# Shaping a nanobody interface against a bacterial four-helix bundle

The starting design is a 125-residue nanobody modelled against the side of a bacterial four-helix bundle protein, with all three complementarity-determining regions (CDRs) and part of its framework in contact. The structures and binding effects described here are inferred by computation, not observed in experiments.

Target sequence: MTLSIEVYRATSRFPVSERYGLTSQVRRAAVSVPSNIAEGFGREDTPDMLRFFRIARGSLFELRTQLLIARKLEFLPADDAPTELIEETDRVLQALIRSLQPDKPRPRHDKHPATTIELEVP

Starting nanobody: QVQLQESGGGTVQPGGSLKLSCSAAPESTVFILLQGWFRQAPGQEREFVAGIIWAFESNYYADSVKGRFTISRDNAMNAVYLQMNSVKAEDTAVYYCAAIPSSRDKFTEDDEVYWGQGTQVTVSS

Backbone model:
């Protein structure tokens, strides 16, 4: 909700000539991110969850790049992009993907006491 | 640095209700990007139950709990609640609070999921 809304608000000031160009592409990417996250969380098996989270992350990279282009073309003021929301979303996706990957190269001893701190897929 | 405290676990009859809570400390200085619940039944892998992502102001649920569980957040307390309604025997598990805190750096690449110690929920007929 918030990321997509902020992107629609930020792109509302784009030139009309970009209505079917950059504006459309940015908005499509912004909606795709939460859509794929919701799809991932709805899945029961971890491989499907990971697939959708990675798709969402791909859309997020596309969005980041497109907004950078818009900023360099001066369609956006430097401080009007939802950059902080984009980076927060990426941190969430990275942490989720890392925690859910069952075959990361992480040799562990067979002991998991409460006092041992490590990254482990739950 | 985030410390998570779960509470509210216990025994409940099938069809009953239970409310879990998870607070994150220090509550006043840490922005939480995601906070939610995973669960692990004996002999099973830990599975997602419900979560809140701040960037979307949206609640997410595993299909197995949709319509029965409701997640909510108290931003002033940095706390998340899981209202479990119409519980079933298969909801028996240790429920873990999970959180992803905001980094002070805008582009950190070492974000981690922080886990609570778990609270037991037992649905017994």
């Amino acid at each position: 909700m918030t990321l997509s809304i902020e992107v629609y608000r930020a792109t509302s000031r784009f030139p009309v000539s970009e209505r079917y160009g950059l504006t459309s592409q940015v908005r499509r990417a912004a909606v795709s991110v939460p859509s794929n996250i919701a799809e991932g969380f709805g899945r029961e098996d971890t491989p499907d969850m990971l697939r959708f989270f990675r798709i969402a992350r791909g859309s997020l990279f596309e969005l980041r790049t497109q907004l950078l282009i818009a900023r360099k073309l001066e369609f956006l003021p430097a401080d009007d992009a939802p950059t902080e929301l984009i980076e927060e979303t990426d941190r969430v996706l990275q942490a989720l993907i890392r925690s859910l990957q069952p075959d990361k190269p992480r040799p562990r001893h067979d002991k998991h006491p409460a006092t041992t701190i490590e990254l482990e897929v739950p | 640095q985030v410390q998570l405290q779960e509470s509210g676990g216990g025994t409940v009859q099938p069809g009953g209700s239970l409310k879990l809570s998870c607070s994150a400390a220090p509550e006043s200085t840490v922005f939480i990007l995601l906070q939610g619940w995973f669960r692990q039944a004996p002999g099973q892998e830990r599975e997602f139950v419900a979560g809140i992502i701040w960037a979307f102001e949206s609640n997410y649920y595993a299909d197995s709990v949709k319509g029965r569980f409701t997640i909510s957040r108290d931003n002033a307390m940095n706390a998340v609640y899981l209202q479990m309604n119409s519980v079933k025997a298969e909801d028996t598990a240790v429920y873990y609070c999970a959180a992803i805190p905001s980094s002070r750096d805008k582009f950190t690449e070492d974000d981690e999921v922080y886990w609570g110690q778990g609270t037991q929920v037992t649905v017994s007929s």

Numbering runs sequentially along each chain, without an antibody scheme. CDR1 and CDR3 lie along the target helix bearing Glu88, Arg91, Val92, Ala95 and Leu96. CDR2 reaches across to target Ile37 and Phe41 and to the target's N-terminus. Each variant is compared with the parent sequence, meaning the best nanobody so far.

## F56I, I100L and T108V

In the nanobody, Phe56 of CDR2 rests against target Leu3, Ile37 and Thr89 and shares a backbone hydrogen bond with target Met1. In CDR3, Ile100 covers target Val92, Ala95 and Leu96, while Thr108 grazes target Arg91.

Replacing all three is predicted to leave binding about the same, so the parent stays. The pose shifts, Ile56 keeps only target Thr89, and Leu100 loses target Leu96. The contacts do not explain why these losses cost so little.

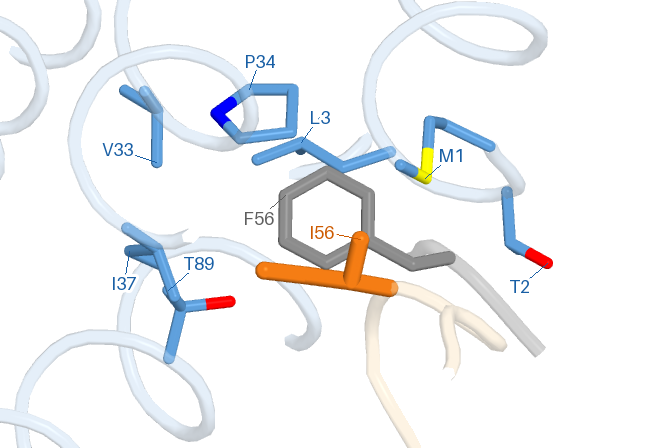
F56I beside target Met1, Leu3, Ile37 and Thr89, with the old side chain gray, the new one orange and target residues blue. Only one of the repeated predictions is pictured each time, with dashes for its possible hydrogen bonds; the text follows the consensus of the predictions, so the two can differ.

## S103G

Ser103 in CDR3 only brushes target Arg91. Predicted binding is essentially unchanged with glycine, which is not adopted. The same faint contact persists, suggesting that the serine hydroxyl contributes little.

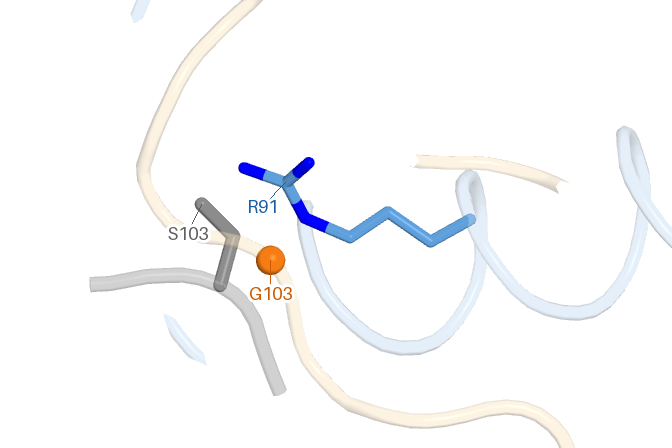
S103G near target Arg91.

## I100G

This substitution removes the CDR3 side chain lying on target Val92, Ala95 and Leu96. It has no appreciable predicted effect, and the parent is retained.

Gly100 makes no lasting contact, but nanobody Phe38 now meets target Leu100, and nanobody Pro101 and Ser102 engage target Arg91. These gains may offset the missing isoleucine.

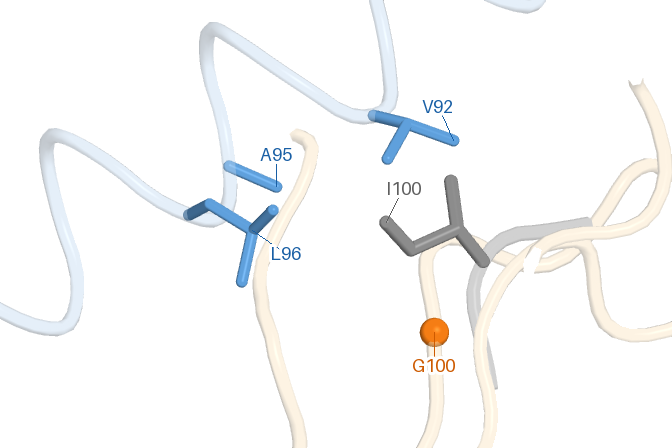
I100G facing target Val92, Ala95 and Leu96.

## E57G and E109P

Glu57 in CDR2 hydrogen-bonds to target Thr2, and Glu109 in CDR3 lightly touches target Gln94. The variant is predicted to bind about as well as the parent and is set aside. Its placement on the target is uncertain, however, so this is weak evidence that either substitution is tolerated.

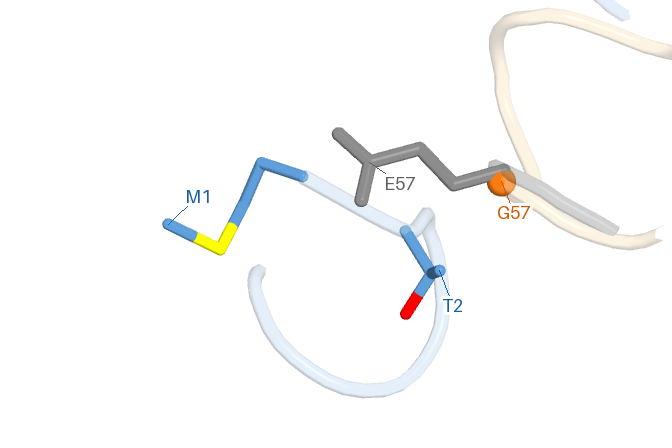
E57G beside target Met1 and Thr2.

## L34T and I53L

Leu34 in CDR1 contacts target Val92 and Leu96, while Ile53 in CDR2 spans target Phe41 and Val92. Together, the substitutions are predicted to impair binding.

No reliable pose emerges. Threonine may be too small and polar for this hydrophobic patch, or leucine's different branching may fit poorly.

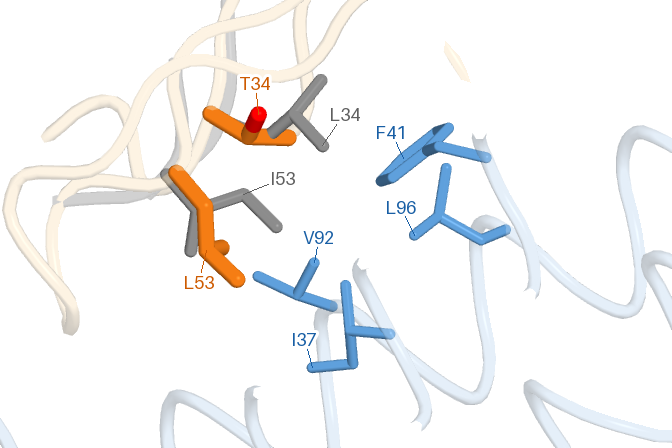
I53L and L34T with target Ile37, Phe41, Val92 and Leu96.

## F31N, I53P and F107Y

Phe31 in CDR1 skims target Glu88, Ile53 in CDR2 bridges target Phe41 and Val92, and Phe107 in CDR3 has no consistent partner. The prediction is impaired binding, with no dependable pose. Proline could distort the CDR2 backbone, although the two accompanying substitutions may also contribute.

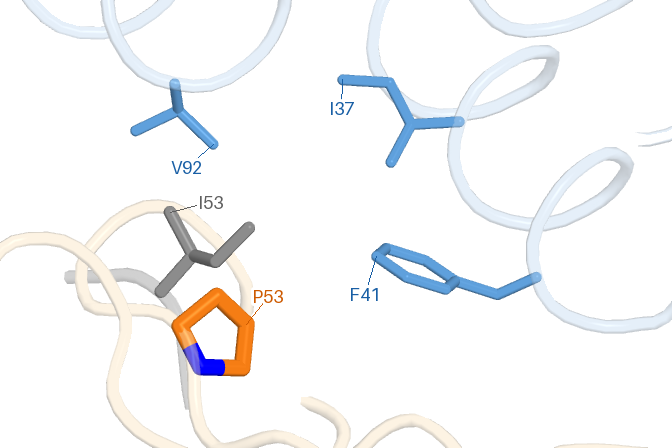
I53P near target Ile37, Phe41 and Val92.

## I53Y

Here nanobody Ile53, lying against target Phe41 and Val92, changes alone. Tyrosine is predicted to impair binding, and the starting design remains the parent.

The complex cannot be modelled with confidence. Taken with the leucine and proline variants, this suggests that the site prefers isoleucine's compact, beta-branched shape.

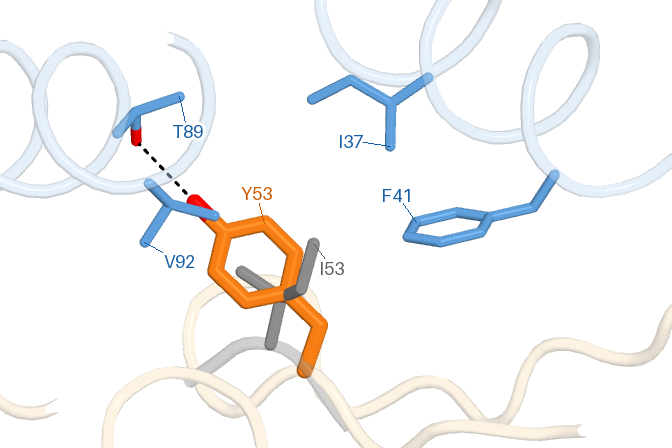
I53Y among target Ile37, Phe41, Thr89 and Val92.

## E57D and I100M

Nanobody Glu57, hydrogen-bonded to target Thr2, is shortened, and nanobody Ile100, over target Val92, Ala95 and Leu96, becomes unbranched. The pair is predicted to improve binding, and this variant becomes the parent sequence.

In a shifted pose, Asp57 hardly reaches target Thr2, Met100 lies along target Arg91, Val92 and Ala95, and framework Phe38 gains target Leu100. Flexible methionine may suit the nonpolar stem of the arginine, but either substitution could account for the gain.

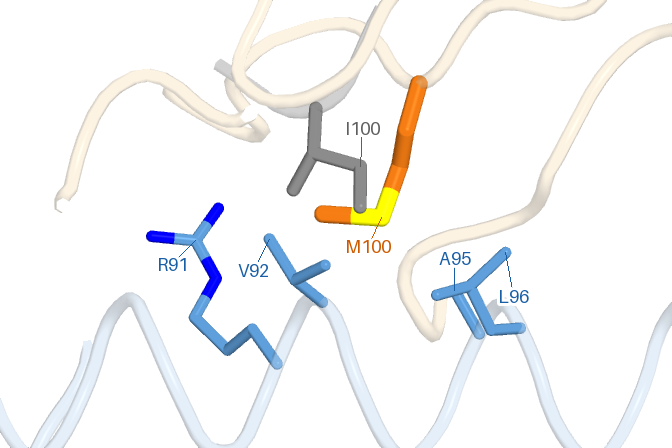
I100M against target Arg91, Val92, Ala95 and Leu96.

## L33Y, L34F and F56L

In the new parent's CDR1, Leu33 touches target Glu88 and Val92, and Leu34 touches target Leu96. Nanobody Phe56 contacts target Leu3, Val33, Pro34, Ile37 and Thr89. These substitutions are predicted to improve binding greatly, and all three are carried forward.

The nanobody resettles with Tyr33 on target Glu88, Phe34 across target Val92 and Leu96, and Leu56 against target Leu3, Pro34 and Thr89. Its Asp57 also gains target Thr2, and its Val113 gains target Leu96. Larger rings in CDR1 and a smaller residue in CDR2 may together seat it better.

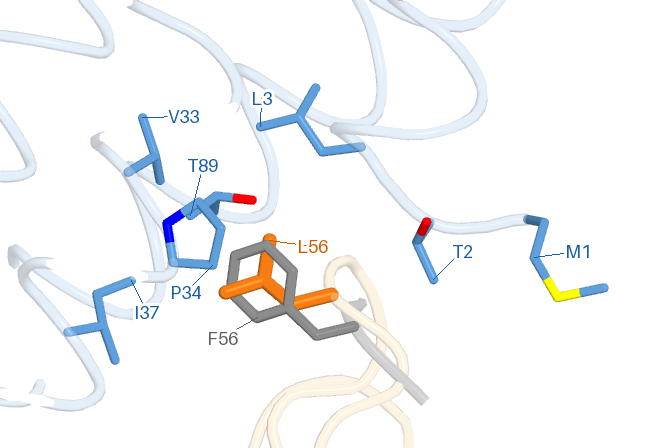
F56L with target Leu3, Val33, Pro34, Ile37 and Thr89.

## D57G

Asp57 in CDR2 now leans on target Thr2. Removing its side chain is predicted to improve binding, so Gly57 joins the parent sequence.

Glycine scarcely touches that threonine, but the pose adjusts and nanobody Ala55 gains contact with target Glu88. Extra backbone freedom may help the loop settle. The earlier Gly57 variant showed no gain, but it carried E109P and lacked the other substitutions since adopted.

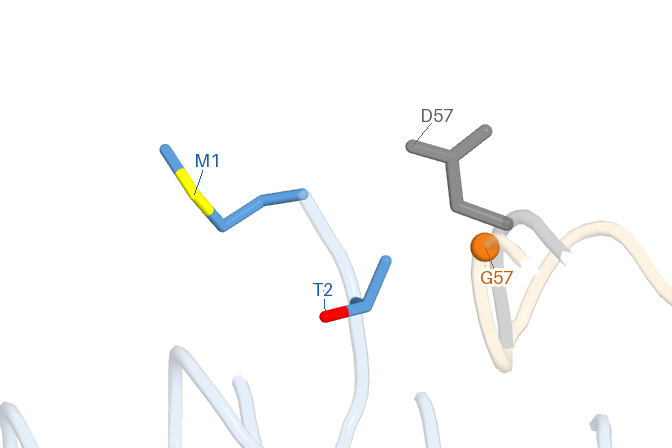
D57G beside target Met1 and Thr2.

## L56Y, M100Q and E109R

Nanobody Leu56 sits against target Leu3, Pro34 and Thr89. In CDR3, Met100 covers target Arg91, Val92 and Ala95, while Glu109 has no stable contact. This combination is predicted to impair binding severely.

No trustworthy pose is available. Tyrosine might crowd the leucine's site, and glutamine's amide may be poorly suited to a largely nonpolar surface.

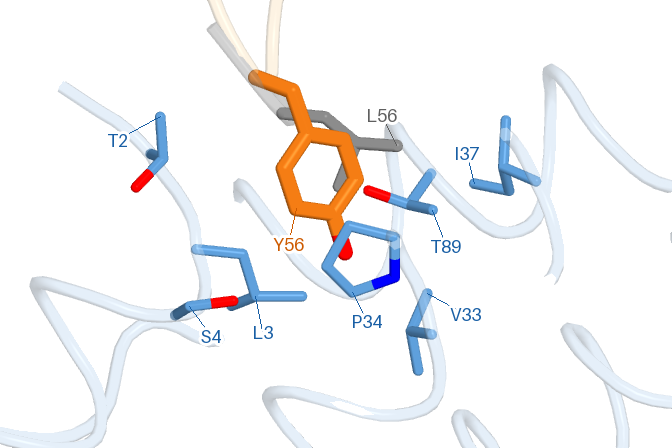
L56Y among target Leu3, Pro34, Ile37 and Thr89.

## W54D and A55H

In CDR2, Trp54 grazes target Glu88. Its neighbour Ala55 fits against target Glu88 and Thr89 and forms a backbone hydrogen bond with target Leu3. Strongly impaired binding is predicted for the double substitution.

His55 contacts target Glu88, Thr89 and Val92 and hydrogen-bonds to the threonine. However, the pose moves, the backbone bond disappears, and nanobody Leu56 loses target Pro34. The new contacts may not repay that disruption, and Asp54 also adds negative charge near an acidic part of the target.

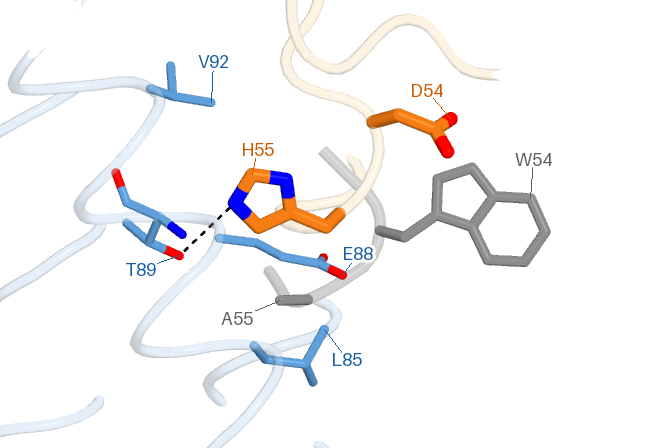
A55H and W54D with target Leu85, Glu88, Thr89 and Val92.

## E112I

Glu112 in CDR3 makes only glancing contact with target Arg98. Isoleucine is predicted to impair binding sharply.

The glancing contact remains, and small changes occur elsewhere, including nanobody Ala55 parting from target Glu88. These hardly explain so large an effect. Lost electrostatic attraction to the arginine or an altered CDR3 conformation is plausible.

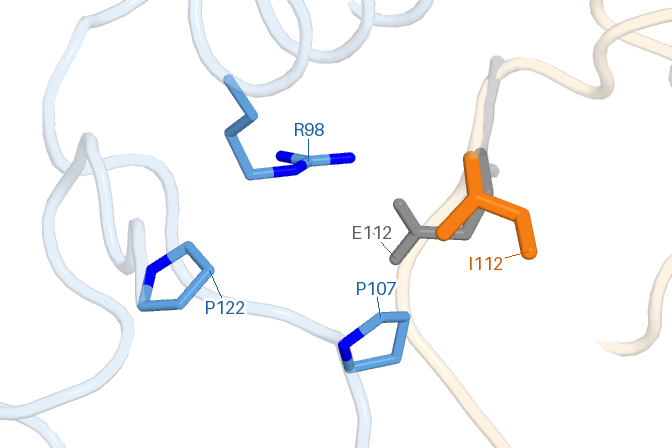
E112I with target Arg98, Pro107 and Pro122.

## A55V, E109D and D111E

Nanobody Ala55 adjoins target Leu3, Glu88 and Thr89. In CDR3, Glu109 lacks a steady partner, while Asp111 forms a salt bridge with target Arg91 and a backbone hydrogen bond to target Arg98. The three substitutions are predicted to impair binding.

Val55 keeps alanine's contacts and adds target Leu85, but nanobody Leu56 loses target Pro34 and Thr89. Glu111 still touches target Arg91 without the salt bridge. These losses apparently outweigh a new salt bridge between nanobody Glu112 and target Arg98.

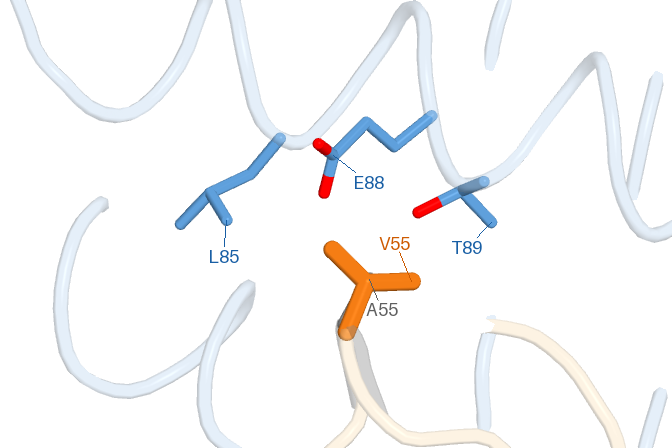
A55V facing target Leu85, Glu88 and Thr89.

## Y60V, M100L and E109Q

Tyr60 in CDR2 lies across target Ile37, Ala38 and Phe41. In CDR3, Met100 meets target Arg91, Val92 and Ala95, and Glu109 is unengaged. Predicted binding is greatly impaired in this variant.

As the pose changes, Val60 retains only target Phe41, Leu100 of the nanobody misses target Arg91, and nanobody Leu56 slips off target Leu3 and Thr89. The shorter side chains probably cover the helices less well, though their effects cannot be separated.

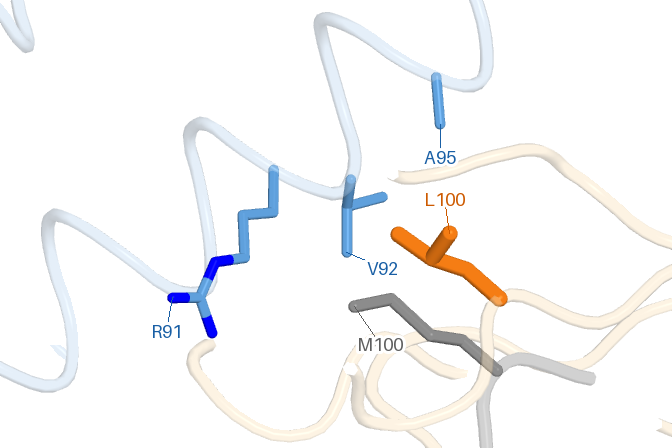
M100L against target Arg91, Val92 and Ala95.

## Y33K, F34M and V113D

In CDR1, Tyr33 rests on target Glu88, and Phe34 on target Val92 and Leu96. Val113 in CDR3 contacts target Ala95, Leu96 and Ser99. Changing them together is predicted to impair binding substantially.

The model finds no convincing pose. Burying aspartate against nonpolar residues is one likely cost, and losing both aromatic rings may be another.

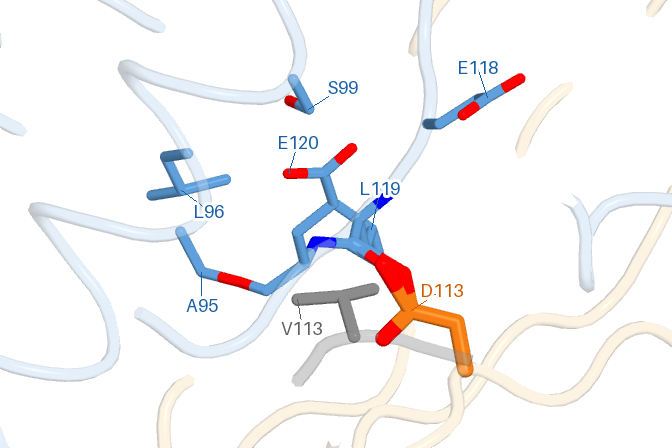
V113D near target Ala95, Leu96, Ser99 and Leu119.

## L56V, D111N and Y114D

Nanobody Leu56 touches target Leu3, Pro34 and Thr89. In CDR3, Asp111 engages target Arg91 and Arg98, while Tyr114 makes no persistent contact. The computed result is a large impairment of binding.

In the altered pose, Val56 reaches only target Pro34, neutral Asn111 loses both the salt bridge and the hydrogen bond, and framework Trp115 loses its bond to target Ser99. Reduced packing and lost charge pairing may both matter.

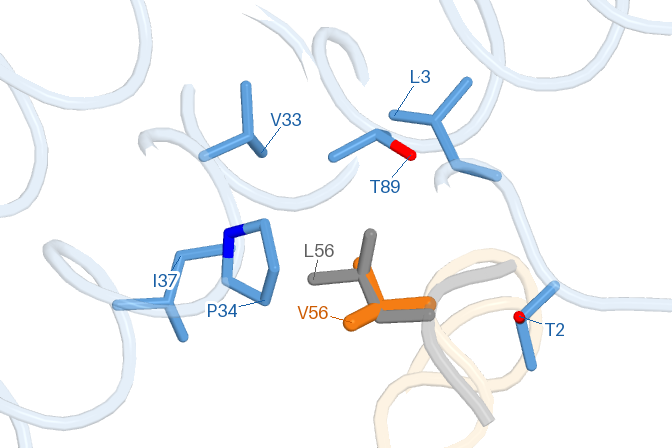
L56V beside target Leu3, Pro34, Ile37 and Thr89.

## F34H, A55D and G57M

Nanobody Phe34 covers target Val92 and Leu96. In CDR2, Ala55 adjoins target Leu3, Glu88 and Thr89, and Gly57 brushes target Thr2. The substitutions are predicted to impair binding heavily, so the parent stands.

With no well-defined pose, the reasons are tentative. Aspartate may repel target Glu88, histidine brings polarity to a hydrophobic patch, and methionine removes glycine's flexibility.

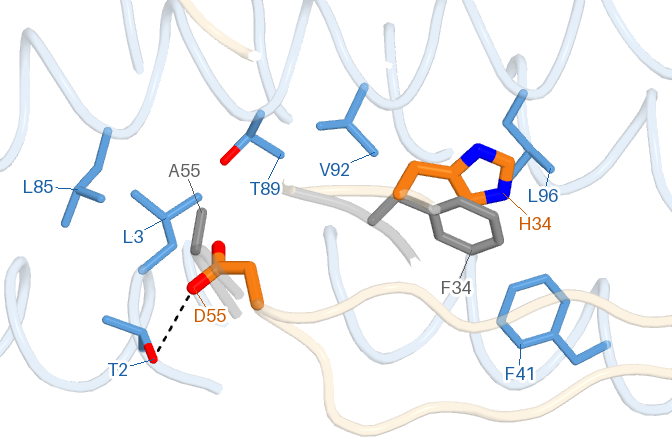
A55D and F34H with target Leu3, Thr89, Val92 and Leu96.

## The design with L33Y, L34F, F56L, E57G and I100M

The best design overall is the one established by D57G. It has a confidently modelled interface and is predicted to bind far better than the starting nanobody.

Final nanobody: QVQLQESGGGTVQPGGSLKLSCSAAPESTVFIYFQGWFRQAPGQEREFVAGIIWALGSNYYADSVKGRFTISRDNAMNAVYLQMNSVKAEDTAVYYCAAMPSSRDKFTEDDEVYWGQGTQVTVSS

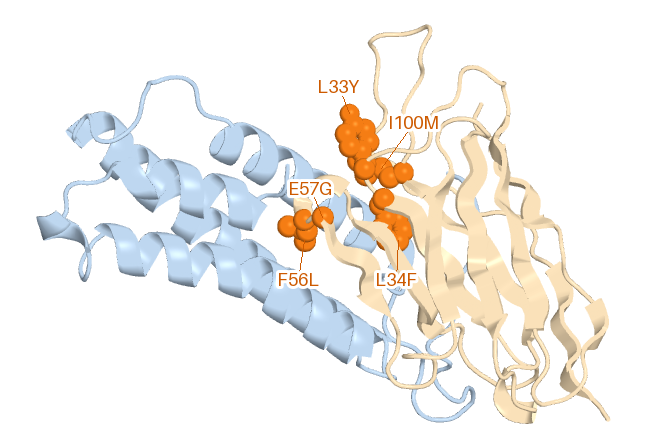
The whole final complex, with the target pale blue, the nanobody pale orange and side chains that differ from the start as orange spheres.

## What this target wants from a binder

The predictions favor hydrophobic coverage of two neighbouring helices. Nanobody Phe34, Met100 and Val113 cover the patch formed by target Val92, Ala95 and Leu96, with nanobody Tyr33 alongside on target Glu88. Nanobody Phe48, Ile53 and Tyr60 gather around target Phe41, and isoleucine is preferred at position 53 among the residues tried. Framework Phe38, Arg46 and Trp115 extend the interface toward target Leu100 and Leu119.

Near the target's N-terminus, the predictions favor a compact CDR2, with a small Ala55 bonded to the backbone of target Leu3, a medium-sized aliphatic Leu56 and a flexible Gly57. In CDR3, they favor acidic Asp111 and Glu112 facing target Arg91 and Arg98.

They disfavor bulk or charge at nanobody position 55, polar groups over the hydrophobic patch, and removal of either of those CDR3 acids. Single substitutions support the preferences at nanobody positions 53, 57 and 112 most directly, while the rest are inferred from combined changes and modelled contacts.